# Nanobody loops against a DUF3085 protein

The target was a DUF3085 domain-containing protein from Kosakonia.

Target sequence: MFGKKTFTAVCVKRLNEDEVLTLGVGDDAHDPQHFFIIGRFDEDDLAIDECIGFQSDDTAYELAAAIEAVTLSVDTLTIRLNEAAAHQAGYREYCAKISAVQNSGELKTALLELFAGSKVRLQL

Starting nanobody, numbered sequentially along the chain: QLQLVESGGGLVQAGGSMRLSCAASRNLRFYDRGWHRQAPGKQRELVAKIGYRSTEYADSVKGRFTISRDNTKNTVYLQMNSLKVEDTAVYYCAAESPIFGLRYWGQGTQVTVSS

Modelled complex:
């Protein structure tokens, strides 16, 4: 059974370039020790969830269709991975404490864009 | 573990052409892919970078080199034309996340341009 990884985020970065949507959450803006990145690029031949990738400091690359649920509260952002992705990452959940992040109010809009049409359960 | 594997290097005469390939072990569609080179005694420098729909080239190779990607094969290519002796270097492929500056390198392939 894989556990939960918790870290204090100081940085939320959002990027939309060349129709690639990317959201990064990390404990430093330039050289994070702990982080995760969620990216999306829609392709006609792929199911929506296959167009969404998850990467963390534990995976070294994106895992497609890896996310089962996302929970956003006033002070945390939790990403729950499905069982296959958890096996690769070593954790079932990534929990970022976001109370110190100045632009955390942008997270709800960013997550709605990233997961539009997805089967991922969102509790925002 | 992500692996980047270069191929296609070797010896070529000035004015000739060569194509380098870099295969990734995983799909990297969210990453910028690129080529850097390092000549003896020099710092590693960017040669070409390709995002999903954008490209960037060092001034010294513009018009001679072309980068392309085939996402169905997880591979990027560097077509090098009109090669010069000063293009001699070890060429490294790279994958770089646009967020946090995360970067992964291949082991490098030697390109030698003889006059």

All structures and effects on binding described here came from computational prediction, not from laboratory measurement.

## The CDR3 loop

The first candidate, Phe100Thr in the binder's CDR3, was predicted to compromise affinity for the target. It replaced a large aromatic ring with a short, polar side chain. Neither version had a reliable placement on the target, so no particular contact could be blamed. The starting nanobody remained the working design, the best sequence so far and the basis for the next mutation.

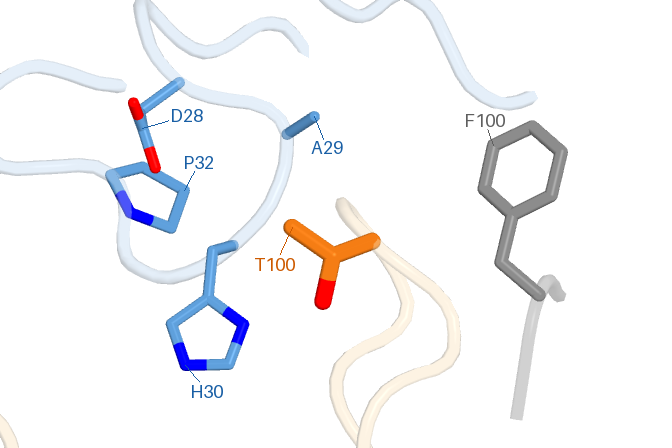
Phe100Thr, with the old binder laid onto the new pose, showing the old side chain in gray, the new one in orange, and target Asp28, Ala29, His30 and Pro32 in blue. Only one of the repeated predictions is pictured each time, with dashes for its possible hydrogen bonds; the text goes by what most predictions agree on, which may be fewer bonds.

For Phe100Arg, the computed verdict was a loss. Arginine kept considerable size but was flexible and positively charged, which suggested that bulk alone could not stand in for phenylalanine. The pose was too uncertain to say more.

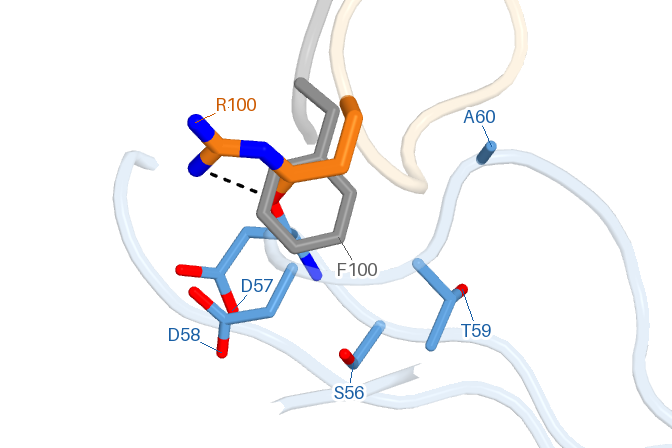
Phe100Arg near target Ser56, Asp57 and Asp58, with the old binder superimposed on the new pose.

With Ile99Tyr included, the binder was expected to underperform the working design. This neighboring CDR3 position exchanged a branched aliphatic side chain for a ring bearing a hydroxyl. Either shape or polarity might have mattered, but there were no dependable contacts to distinguish them.

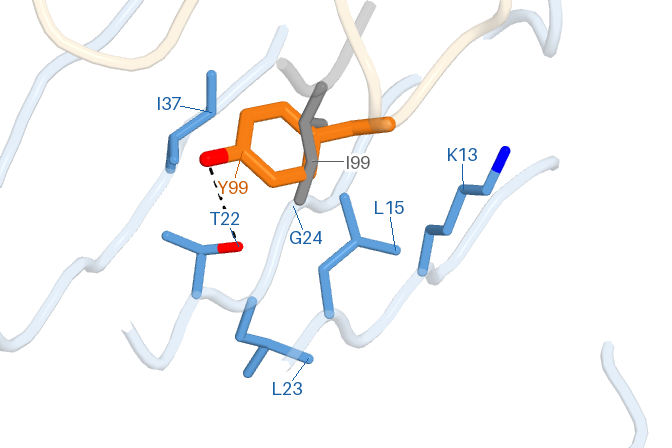
Ile99Tyr beside target Lys13, Leu15, Thr22 and Ile37.

Leu102Val, further along CDR3, showed no real departure from the working design in predicted affinity. Valine preserved hydrophobic character with one carbon fewer, a trim that seemed tolerable while the binding mode was unresolved. Leu102 was retained.

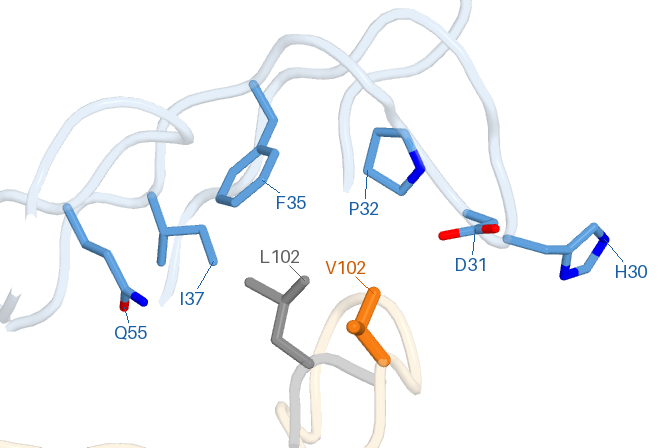
Leu102Val with target Pro32, Phe35, Ile37 and Gln55.

Modelled affinity for Phe100His fell into the compromised class. Histidine offered a flat aromatic ring, but a smaller and more polar one. Although the pose remained doubtful, the result suggested that aromaticity alone was insufficient at position 100.

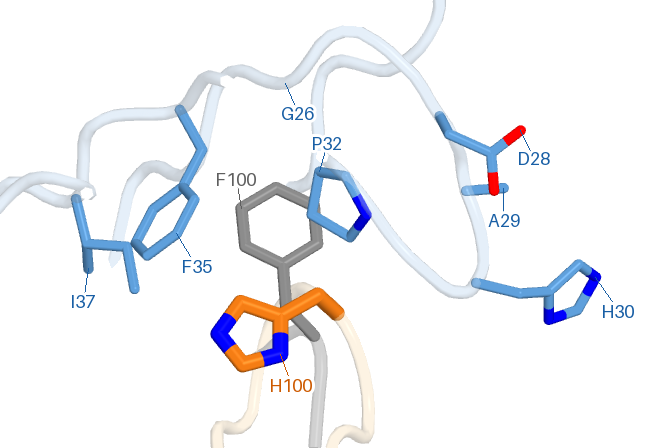
Phe100His among target His30, Pro32, Phe35 and Ile37.

Predicted affinity after Ile99Lys stood below that of the working design. Lysine, like tyrosine, lengthened the side chain and added a polar end. A preference for a compact hydrophobic residue would fit both results, though no trustworthy interface was available to confirm it.

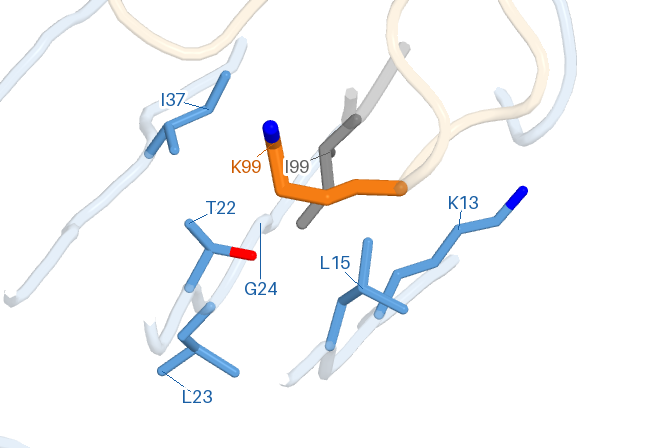
Ile99Lys near target Lys13, Leu15, Gly24 and Ile37.

## Side chains across the three binding loops

The Arg53His mutation in the binder's CDR2 was predicted to leave affinity about the same. It exchanged a long, positive side chain for a shorter, mostly neutral ring. Neither version docked convincingly, so contacts could not explain the tolerance, and Arg53 stayed.

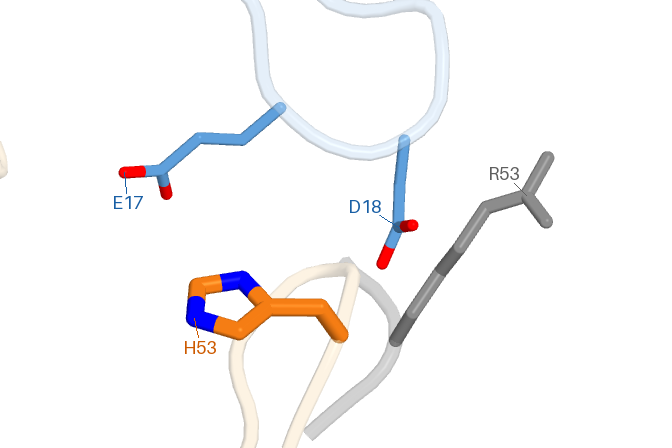
Arg53His beside target Glu17 and Asp18, with the old binder overlaid on the new pose.

Back in CDR3, Phe100Tyr was scored as a predicted loss. Tyrosine preserved the entire phenyl ring and added only a hydroxyl. The placement was again unreliable, but even this small addition of length and polarity appeared unwelcome.

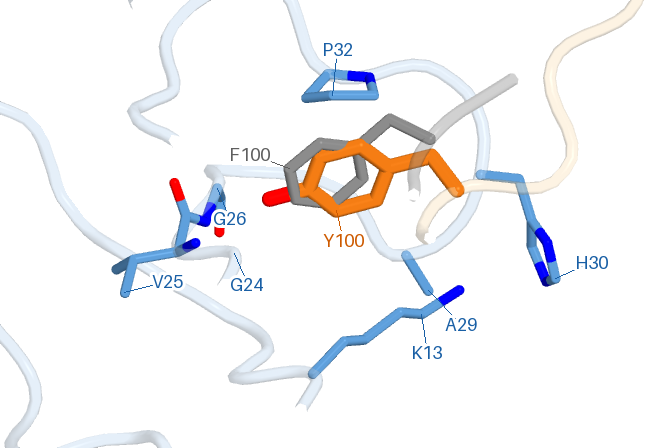
Phe100Tyr with target Lys13, Gly24, Val25 and Pro32.

Carrying Tyr104Asn, the binder was expected to track the working design closely. A small amide replaced the aromatic ring at the end of CDR3, with no well-defined pose before or after. The ring seemed dispensable in this background, but removing it brought no advantage, and Tyr104 was kept.

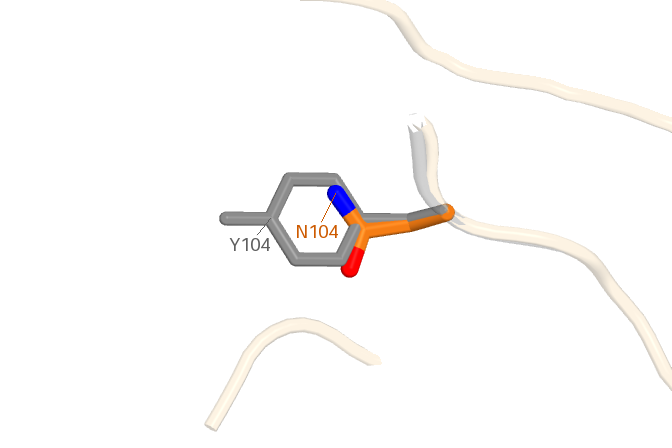
Tyr104Asn, with the old binder laid onto the new pose and no target residue close enough to draw.

Phe100Val registered a decline from the working design in computed affinity. Valine was nonpolar, yet much smaller than phenylalanine and branched near the backbone. Hydrophobicity alone therefore seemed inadequate, an inference from chemistry because the docking was still unsettled.

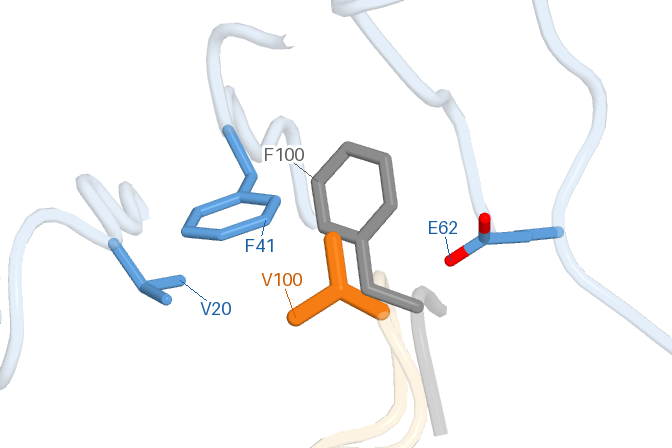
Phe100Val near target Val20, Phe41 and Glu62, with the old binder superimposed on the new pose.

For Ile99Trp, predicted affinity was classed as compromised. Tryptophan supplied ample hydrophobic surface, but as a broad, rigid double ring. Tyrosine, lysine and tryptophan all reached further than isoleucine, so a size limit was plausible, although the uncertain poses could not establish a clash.

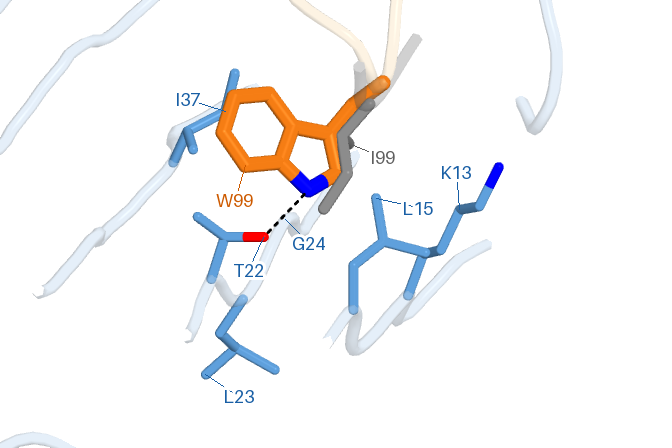
Ile99Trp beside target Lys13, Leu15, Thr22 and Ile37.

After Phe100Gln, modelled affinity lay below that of the working design. The flexible, polar amide gave no credible contacts to interpret. Taken together, the substitutions at position 100 suggested a need for phenylalanine's combination of size, flatness and nonpolar surface.

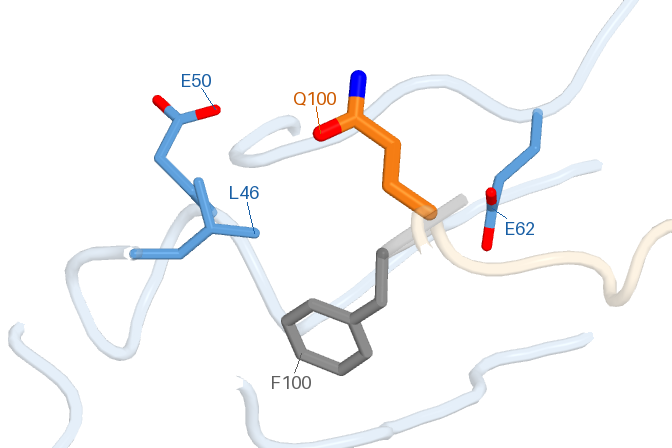
Phe100Gln near target Leu46, Glu50 and Glu62, with the old binder overlaid on the new pose.

The Phe30Leu mutation in the binder's CDR1 greatly boosted predicted affinity for the target. With phenylalanine here, the nanobody had lacked a convincing placement. With leucine, it took up a defined pose in which Leu30 nestled against target Gly39, Phe41, Gly53 and Glu62, while its backbone formed a hydrogen bond to Glu62.

Glycines in strands can leave a shallow hollow because they have no side chains. Leucine, smaller and more adaptable than phenylalanine, may have fitted such a hollow beside target Phe41 while letting the binder's backbone approach Glu62. This candidate became the working design.

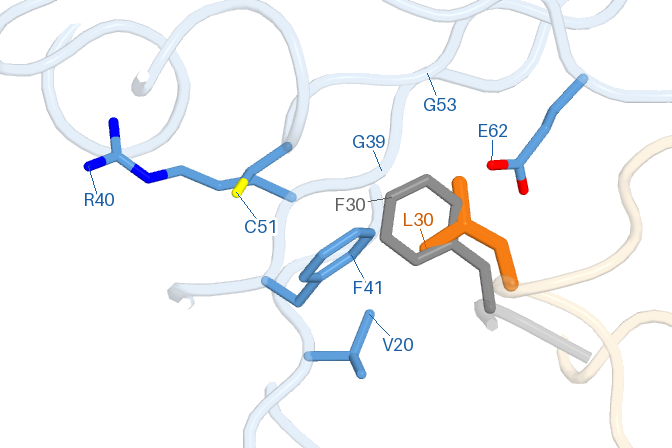
Phe30Leu among target Gly39, Phe41, Gly53 and Glu62.

For Ser97Arg, added in CDR3 on top of Leu30, the computed verdict was a gain. Serine had only grazed target Ile37, whereas arginine formed a hydrogen bond to target Gln55. Its length probably brought a donor within reach of an amide that serine could not engage.

Other contacts shifted too. Binder Tyr31 gained a hydrogen bond to the backbone of target Ala60, and binder Pro98 took over from Ile99 in resting against target Leu15. The benefit may thus have included a better seating of both CDR1 and CDR3. Arg97 was carried forward.

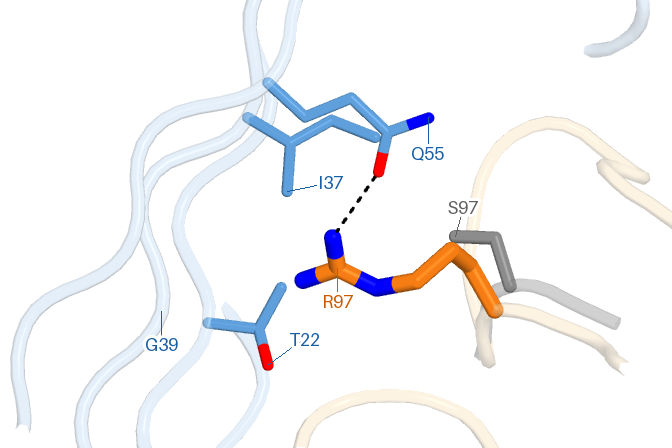
Ser97Arg with target Thr22, Ile37, Gly39 and Gln55.

## CDR2 and CDR3 against the target's loops

With Tyr52Ser included in CDR2, the binder was predicted to outbind the working design. Tyrosine had lain against target Glu19, Val20 and Phe41 and hydrogen-bonded to the backbone of target Asp42. Serine kept only the Phe41 contact and an existing hydrogen bond from the binder's backbone to target Asp18.

The new contacts appeared in CDR1. Binder Asn27 gained a backbone-to-backbone hydrogen bond with target Glu62. Binder Arg29 traded its packing against target Phe41 for a hydrogen bond to that residue's backbone and a contact with target Leu46. Removing the rigid ring may have allowed CDR1 to settle more favorably, outweighing the local losses. Ser52 joined the working design.

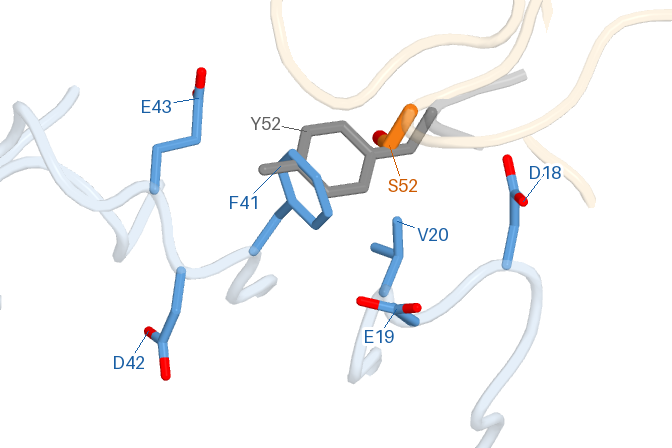
Tyr52Ser beside target Asp18, Glu19, Val20, Phe41 and Asp42.

Gly101Lys in CDR3 brought no appreciable departure from the working design in modelled affinity. Glycine had just brushed target His30, while lysine leaned against target Asp31, and binder Ile99 regained its contact with target Leu15. Despite their opposite charges, the lysine and aspartate made no salt bridge. The added packing may have been too peripheral to matter, and Gly101 stayed.

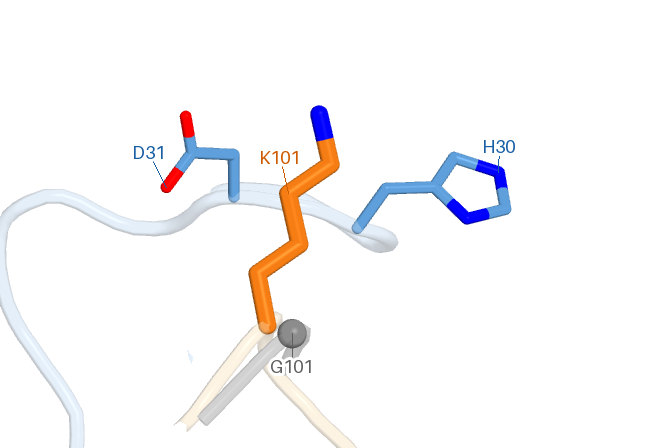
Gly101Lys next to target His30 and Asp31.

Predicted affinity for Ser52Arg was classed as essentially unaltered. Arginine preserved serine's contacts with target Asp18 and Phe41, touched target Val20, and formed a salt bridge with target Glu43. Binder Pro98 also came into contact with target Glu17.

The cost of desolvating and ordering a long, charged side chain may have cancelled these additions. Because arginine was tolerated, tyrosine's disadvantage seemed to stem from its rigid shape more than from size alone. Ser52 was retained.

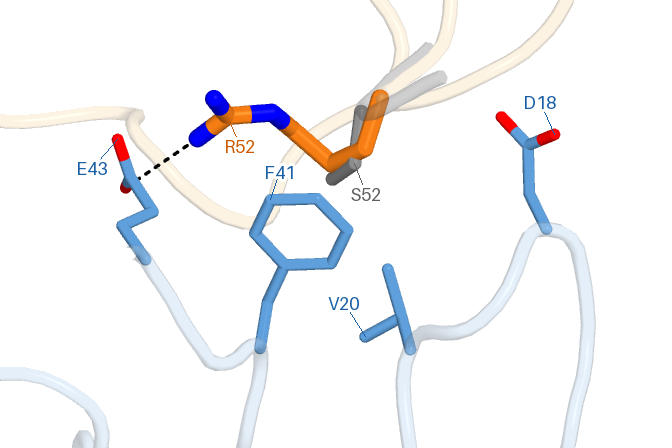
Ser52Arg with target Asp18, Val20, Phe41 and Glu43.

## The interface as a whole

The best design combined Phe30Leu, Ser97Arg and Tyr52Ser. It was predicted to bind far better than the starting nanobody, and its interface was modelled with confidence.

Final sequence: QLQLVESGGGLVQAGGSMRLSCAASRNLRLYDRGWHRQAPGKQRELVAKIGSRSTEYADSVKGRFTISRDNTKNTVYLQMNSLKVEDTAVYYCAAERPIFGLRYWGQGTQVTVSS

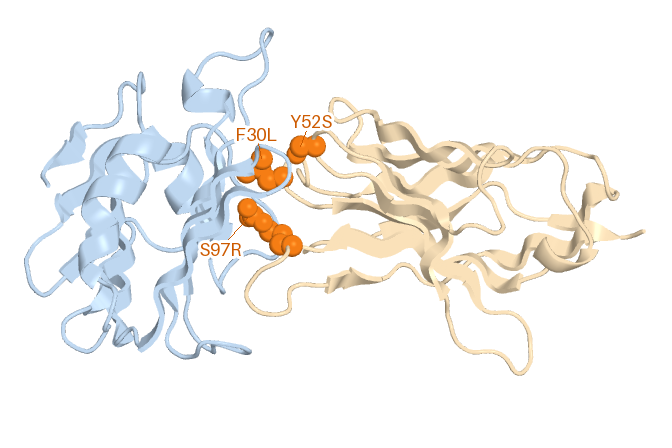
The whole final complex, with the target in pale blue, the binder in pale orange, and the side chains that differ from the start as orange spheres.

In CDR1, the predictions favored leucine over phenylalanine at position 30, where it met target Gly39, Phe41 and Glu62. Polar contacts surrounded it. The backbones of binder Asn27, Arg29 and Leu30 all hydrogen-bonded to target Glu62, Arg29 formed a salt bridge with target Glu43, and binder Tyr31 bonded to target Gln55 and the backbone of Ala60.

In CDR3, they favored a long hydrogen-bond donor at position 97 to reach target Gln55, a compact hydrophobic residue at 99, and phenylalanine at 100. In the final model, binder Ile99 rested on target Lys13 and Ile37, while Phe100 occupied a largely nonpolar patch formed by target Gly24, Val25, Pro32, Phe35 and Ile37. Those surroundings offered a plausible reason for the losses at both positions, although the substitutions had been tried before the pose was defined. The same caution applied to the tolerance at binder positions 53, 102 and 104, all of which ultimately touched the target.

In CDR2, the backbone of residues 52 to 54 engaged target Asp18, and binder Arg53 paired with target Glu19. Serine sufficed at position 52, where arginine did about as well despite its extra contacts. Overall, the predictions favored keeping Leu30, Arg97, Ile99 and Phe100, and avoiding phenylalanine at 30, tyrosine at 52, longer or bulkier residues at 99, and smaller or more polar ones at 100.